The target is CdiI, a ribonuclease toxin immunity protein from Eubacteriales, possibly shown here as just one domain.

Target sequence: MRVSEEKEKYLKLYFEYICFLGELEIGAVKQMAQSKGQGAEYISCSFDPEDEDYKEGYVTLLFWKPADDEDTMIFIENSLFYERLLEVCNAHITKNSNDKELLDGYLNQIKKDLKIS

Starting minibinder: MSLEIALNFMKFLKERGIKPDTDEEIEEAFERFVEEEGIEDEIPENMSFKPSEDGNRLVLVYDGLELELFYDLRN

Here is the predicted structure of the unmutated complex.
């Protein structure tokens, strides 16, 4: 998979959506840990092998109307997705240290499910 | 794309300290955002914003579909 300008755009938009100006939606991270993905009707991420769109080694981002003008599927390498997730979670923990144990638990489960050593 | 426009609008509201209370105030704020950014040609037809039913969240409306955004109108 080649890295592209489009992948960076959608990866950035996904994380801006769940962590707007540093205000992390912890419920989104919880859903990732519990369900190997997170999503509402029109915006989602998935790394569940049972999903039809699953691609080994990648997190699938989906953007459907009204979030995008057309249905868009973007594959993000697992390590890149996890790196960005770790960044937003650690930034939240710095400001809200009481959430550290909870978020570290979610992150550990996600890391395991993404098969990152 | 509509999500990108919505996120940039949310940034505009936060940066300017704009706290719209009504549908009209939200529409006015969006028109101001579009003008100041010079993006009139980039706005999809049938794209607008409104408050959620409880008034607490911003909602993107596009072609009759509604996406609730993680933006607190009341702080």
């Amino acid at each position: 998979m080649r890295v592209s300008e489009e992948k960076e755009k959608y990866l950035k938009l996904y994380f801006e959506y769940i962590c707007f100006l540093g205000e992390l939606e912890i419920g989104a991270v919880k859903q990732m840990a519990q369900s190997k993905g997170q999503g509402a009707e029109y915006i989602s991420c998935s790394f569940d092998p049972e999903d039809e769109d699953y691609k080994e080694g990648y997190v699938t981002l989906l953007f459907w109307k009204p979030a995008d003008d057309e249905d868009t599927m973007i594959f993000i390498e697992n390590s890149l997705f996890y790196e960005r997730l770790l960044e937003v979670c650690n930034a939240h923990i710095t400001k809200n240290s009481n959430d550290k144990e909870l978020l570290d638990g979610y992150l550990n489960q996600i890391k395991k499910d993404l098969k990152i050593s | 794309m509509s999500l990108e426009i919505a996120l940039n609008f949310m940034k505009f509201l936060k940066e300017r300290g704009i706290k719209p209370d009504t549908d009209e105030e939200i529409e006015e704020a969006f028109e101001r955002f579009v003008e100041e950014e010079g993006i009139e040609d980039e706005i999809p037809e049938n794209m607008s914003f409104k408050p959620s039913e409880d008034g607490n969240r911003l909602v993107l409306v596009y072609d009759g579909l509604e996406l609730e955004l993680f933006y607190d109108l009341r702080n």

None of these binders has been made or tested, so every structure and outcome is computed rather than measured.

How would the binder fare with M1F, L3K and M10K together? At its N-terminus, M1 lies against the target's Y10, L13 and D68. In its first helix, L3 touches the target's Y17, I43, F63 and A67, and M10 meets the target's F20. The variant is predicted to do far worse than the starting design, and no reliable bound structure emerges. Putting charged lysines against greasy surfaces is a plausible cause, though no single replacement can be blamed.

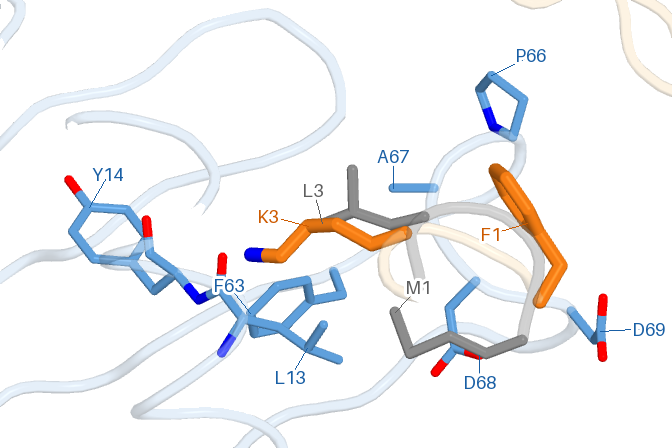
L3K and M1F laid onto the earlier design's pose near the target's L13, F63 and A67, with old side chains in gray, new ones in orange and target residues in blue. In every panel, a dashed line is a polar contact in that particular model; only those that persist from model to model count as bonds in the text.

Does L7F raise binding? L7, also in the binder's first helix, touches only the target's E16. It doesn't; predicted binding is flat. The ring reaches the target's L13, Y17 and F20 as well, but the binder's E4 loses its contact, and S2 and Y62 give up hydrogen bonds. Gains and losses may cancel, and the starting design stays.

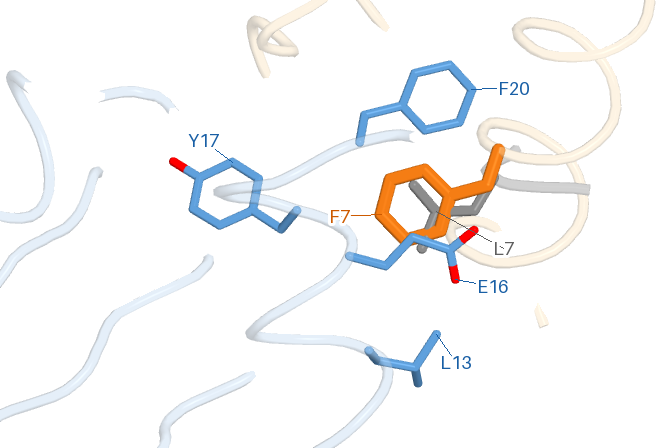
L7F beside the target's L13, E16, Y17 and F20.

Is F70W affinity-enhancing, affinity-reducing or neutral? F70 sits in the binder's C-terminal loop, against the target's Y17, I18 and E25. The prediction is affinity-reducing. Tryptophan adds a hydrogen bond to Y17 but loses touch with I18, which suggests that the larger ring fits this spot less well.

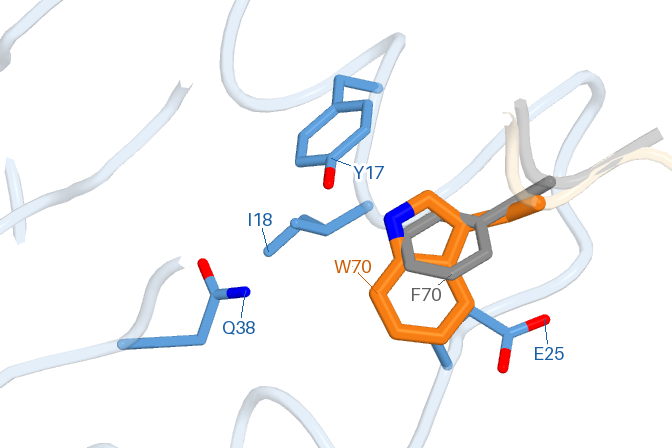
F70W with the target's Y17, I18 and E25.

Would you expect L7I to help the binder engage the target? The leucine it replaces rests against the target's E16. No, modelled engagement seems unaffected. Isoleucine is the same size and makes the same contact, so the target probably sees little difference.

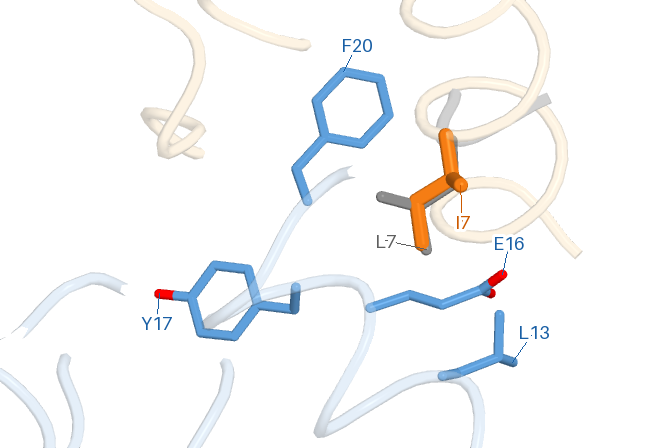
L7I near the target's L13, E16, Y17 and F20.

How does binding shift, if at all, with R57Y? R57 is in a binder loop and only grazes the target's E25. Predicted binding shifts sharply downward, with no dependable pose. A positive charge near that glutamate may matter, but so faint a contact doesn't explain so large a drop.

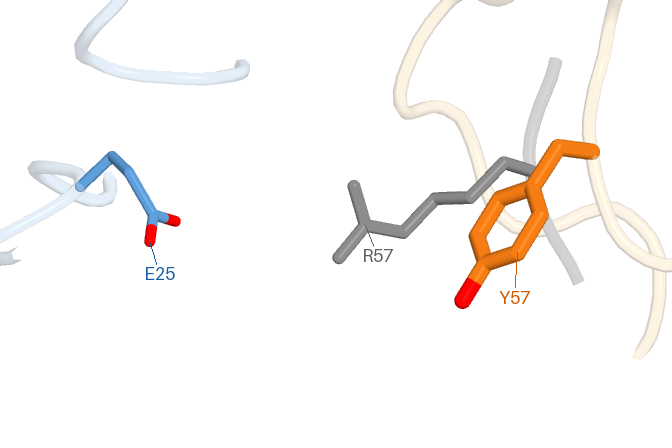
R57Y and the target's E25.

Do M1S, L7F and L69M together improve binding? The binder's M1 touches the target's Y10, L13 and D68, L7 touches E16, and L69, in the C-terminal loop, has no lasting contact. Yes, predicted binding improves, and this becomes the best design so far. S1 merely brushes the target, F7 spreads across the target's L13, E16, Y17 and F20, and M69 reaches Y17. The binder's R57 also forms a salt bridge with the target's E25, although S2 and L3 lose their hydrogen bonds to the target's A67. Since L7F alone was neutral, the gain seems to need at least one of the other replacements.

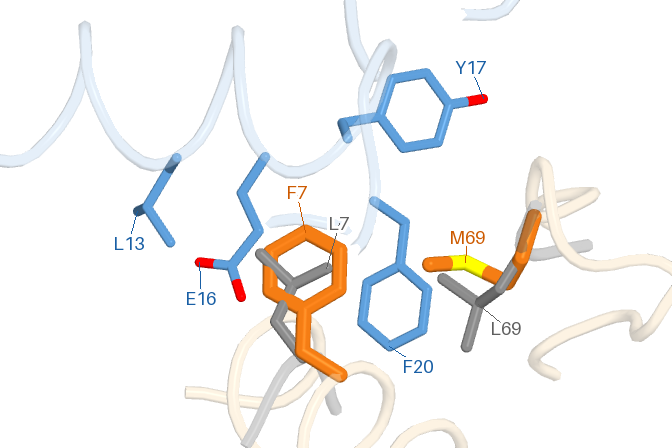
L7F and L69M with the target's L13, E16, Y17 and F20.

Were the binder to carry S2P, how would it compare with the best design so far? S2 begins the first helix and hydrogen-bonds to the backbone of the target's P66. The variant is predicted to bind better, and the replacement is carried forward. Proline gives up that bond but nestles against the target's A67, D68 and D69, while the binder's Y62 regains a hydrogen bond to D69. Proline often suits the start of a helix, and its rigidity may steady this end against the target's loop.

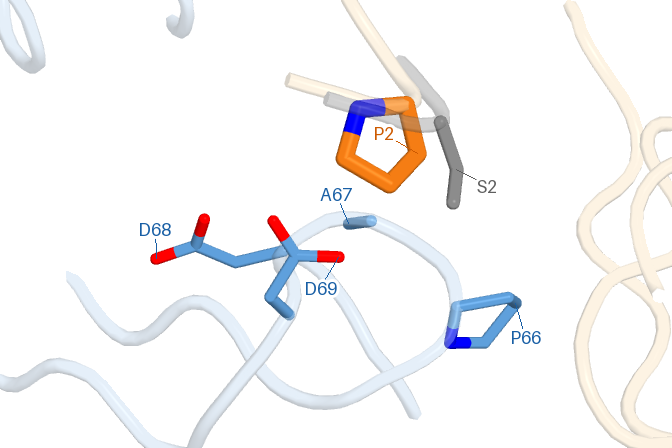
S2P beside the target's P66, A67, D68 and D69.

Does E27Q raise binding? E27 lies in the binder's second helix and has no consistent contact with the target. It doesn't; computed binding stays about level. Glutamine makes no contact either, and a charge this far from the interface appears to matter little. The design keeps E27.

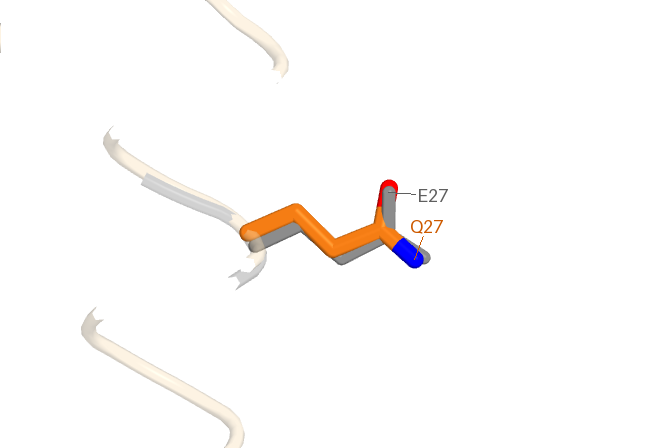
E27Q, with no target residue close enough to be drawn.

How would you categorise the effect of M47F on affinity? M47 belongs to the binder's first strand and makes no regular contact with the target. It is predicted to be affinity-enhancing, giving a new best design so far. F47 doesn't reach the target either, but the binder's L60, in the second strand, now meets the target's P66. The ring may adjust the binder's own packing, though the contacts don't establish that.

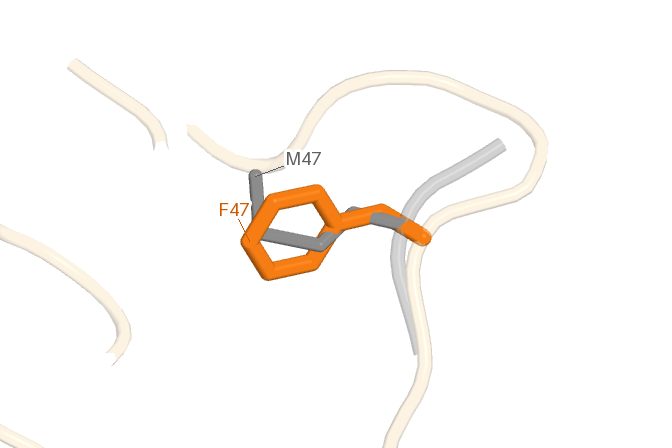
M47F, with no target residue near enough to show.

Should E66S help the binder engage the target? E66, in the binder's third strand, just skims the target's Y42 and P66. No, predicted engagement is about the same, and the design is unchanged. Serine skims the same residues, so the glutamate's length and charge seem to contribute little.

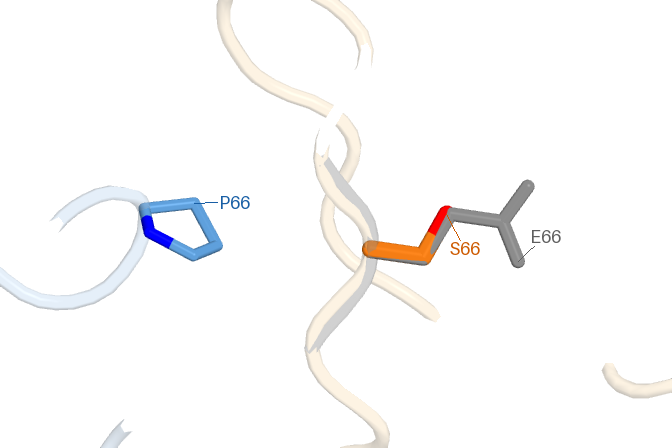
E66S next to the target's P66.

Which way, if any, do R57L, L65I and E68D move binding? The binder's R57 forms a salt bridge with the target's E25. In the third strand, L65 lies against the target's K65 and P66, and E68 has a backbone hydrogen bond with the target's Y17. Predicted binding moves steeply downward. I65 keeps its contacts and adds the target's Y42, and D68 retains the hydrogen bond, but L57 loses the salt bridge. The binder's F7 and K11 also come away from the target's F20. The lost charge pair and looser helix are reasonable suspects, but the replacements aren't tested separately.

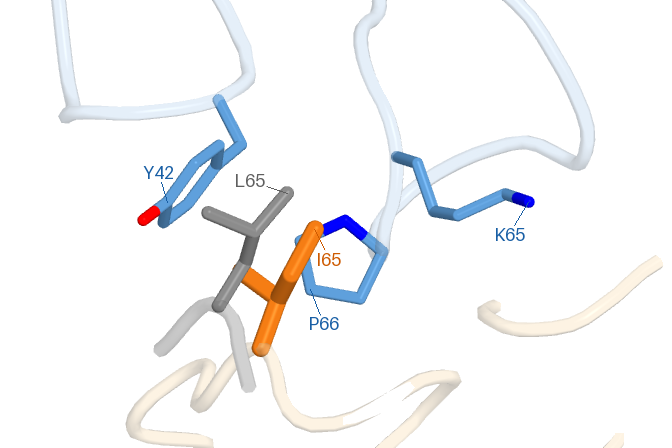
L65I with the target's Y42, K65 and P66.

Does combining P2F, K14T and D63M improve binding? The binder's P2 sits against the target's A67, D68 and D69, K14 in the first helix touches the target's L21, and D63, in a loop, forms a salt bridge with the target's K65. No, it makes predicted binding much worse. F2 still engages the target's loop and T14 still reaches L21, but M63 has no lasting contact. The binder's K11 also loses its salt bridge to the target's E16 and its hold on F20 and L21. The broken charge pairs could account for the drop, as could losing the proline.

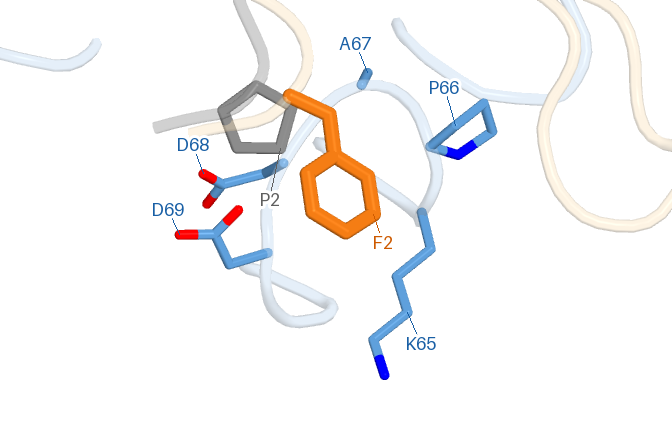
P2F beside the target's K65, P66, A67, D68 and D69.

How would the binder fare with P2S, F7L and M69L, which restore the starting residues at those positions? P2 touches the target's loop from A67 to D69, F7 covers its L13, E16, Y17 and F20, and M69 meets its Y17. The variant is expected to be far worse than the best design so far. S2 recovers its hydrogen bond to the target's P66, but L7 reaches only E16 and L69 loses contact. The binder's K11 salt bridge and E68 hydrogen bond go too. As a group, the displaced residues appear to seat the binder better.

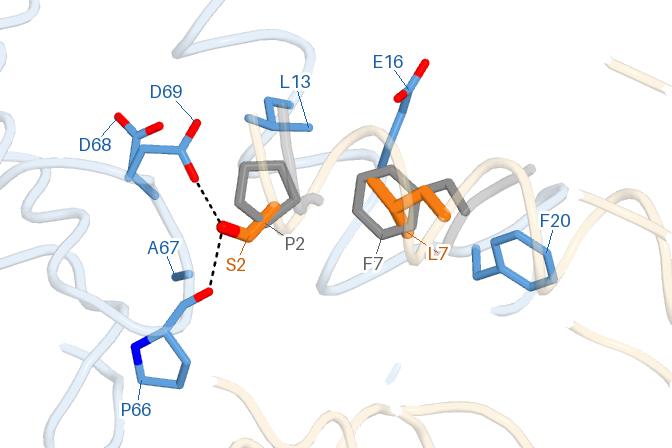
P2S and F7L with the target's L13, E16, F20 and P66 through D69.

Do S1I, K11W and L67M raise binding? The binder's S1 brushes the target's L13 and D68. K11 pairs with the target's E16 and lies along F20 and L21, while L67, in the third strand, touches the target's Y17 and A67. They don't; they lower predicted binding a great deal. I1 and M67 both touch more of the target, but W11 keeps only L21. The binder's M69 also loses the target's Y17, and F70 loses I18. Extra contact elsewhere seemingly cannot make up for a weaker grip on this stretch.

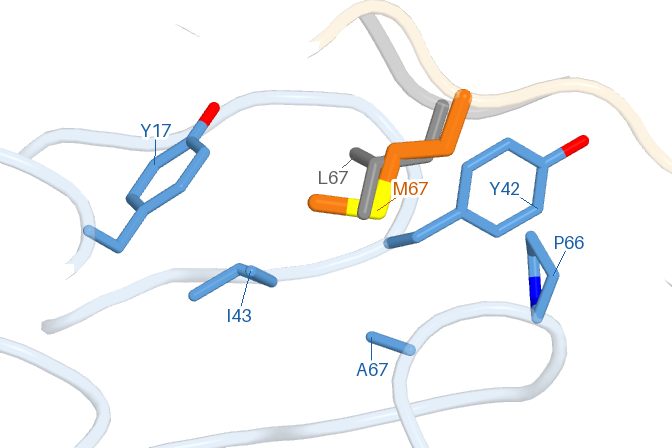
L67M among the target's Y17, Y42, I43, P66 and A67.

Is F70W affinity-enhancing, affinity-reducing or neutral on the current design? The binder's F70 still rests against the target's Y17, I18 and E25. It is predicted to be strongly affinity-reducing. This time tryptophan hydrogen-bonds to E25 and leaves both Y17 and I18. In both settings it trades the I18 contact for a hydrogen bond, apparently a poor exchange.

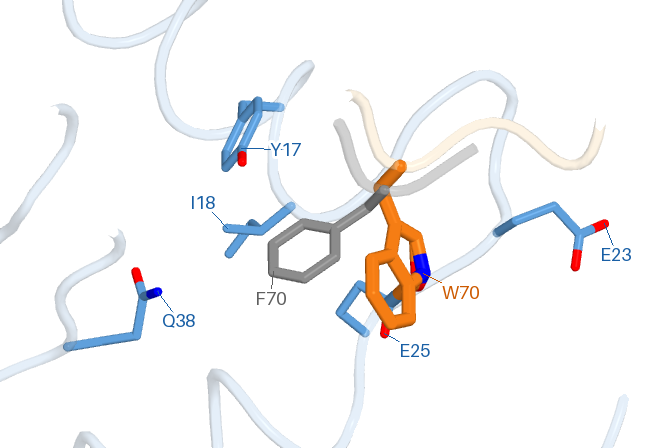
F70W near the target's Y17, I18, E23 and E25.

Would you expect L3Q to help engagement? The binder's L3 now tucks against the target's L13, F63 and A67. No, it should hinder engagement severely, and the prediction yields no trustworthy complex. Glutamine is close to leucine in size but polar, so this hydrophobic patch probably needs a nonpolar partner. That also fits the result for the variant containing L3K.

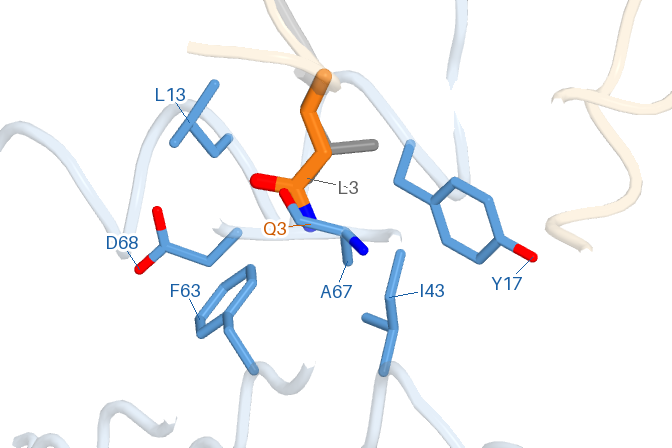
L3Q laid onto the earlier design's pose, near the target's L13, Y17, I43, F63 and A67.

How does binding shift with P2H, R57L and L65I? The binder's P2 meets the target's A67, D68 and D69, R57 pairs with its E25, and L65 lies against its K65 and P66. Predicted binding shifts far downward, leaving no reliable pose to inspect. R57L and L65I also appeared together in an earlier variant that fared much worse, so the drop can't be pinned on histidine.

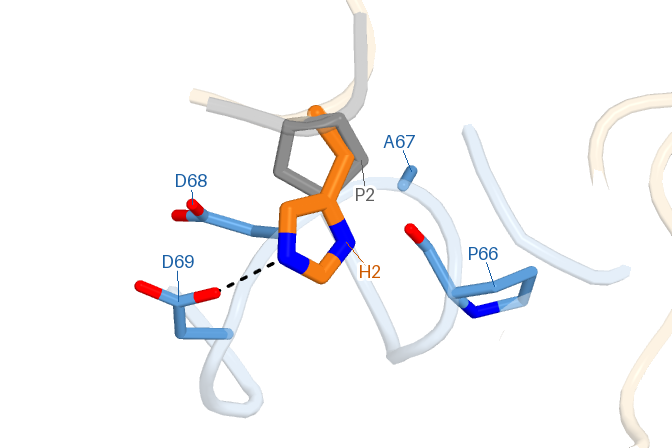
P2H beside the target's P66, A67, D68 and D69.

Do L60M, E66W and L67D improve binding? On the binder's strands, L60 touches the target's P66, E66 skims its Y42 and P66, and L67 meets its Y17 and A67. No, they make predicted binding far worse, and no convincing bound structure appears. Aspartate would put a charge against a largely nonpolar surface, and tryptophan might crowd its neighbours, but their effects can't be separated.

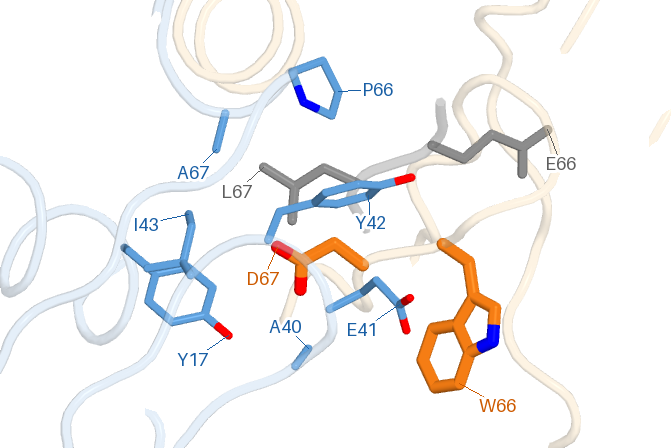
L67D and E66W with the target's Y17, Y42, I43, P66 and A67.

The best design overall carries M1S, S2P, L7F, M47F and L69M. It is predicted to bind far better than the starting design, with a confidently modelled interface.

Final sequence: SPLEIAFNFMKFLKERGIKPDTDEEIEEAFERFVEEEGIEDEIPENFSFKPSEDGNRLVLVYDGLELEMFYDLRN

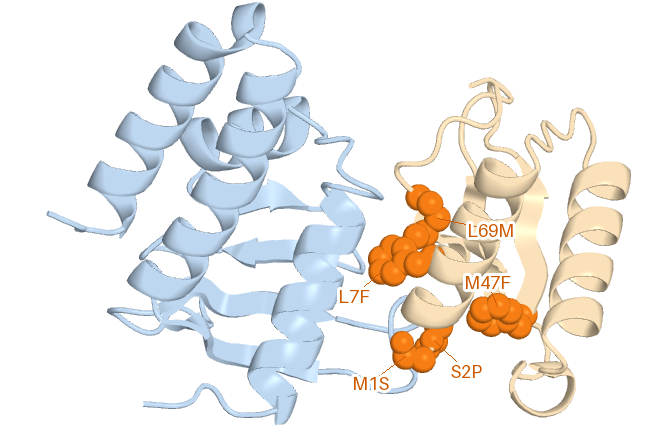
The whole final complex, with the target in pale blue, the binder in pale orange and side chains that differ from the start as orange spheres.

The predictions favor a binder that covers two neighbouring regions of CdiI. Along the target's stretch from L13 to L21, they favor hydrophobic side chains: the binder's L3, F7, M10, L67, M69, F70 and Y71. Leucine at position 3 and phenylalanine at 70 have the most direct support, while F7 and M69 helped only as part of a group. At the target's loop from K65 to D69, they favor proline at binder position 2, with nonpolar contact from L60, Y62 and L65. Away from the interface, phenylalanine is preferred at binder position 47.

Salt bridges complete the modelled interface, joining the binder's K11, R57 and D63 to the target's E16, E25 and K65, respectively. Every variant replacing one of those binder residues fared far worse, though only R57 was changed alone. The predictions argue against losing those charges, putting polar side chains on the hydrophobic patches, or enlarging F70 to tryptophan. They are indifferent to glutamine at binder position 27 and serine at 66.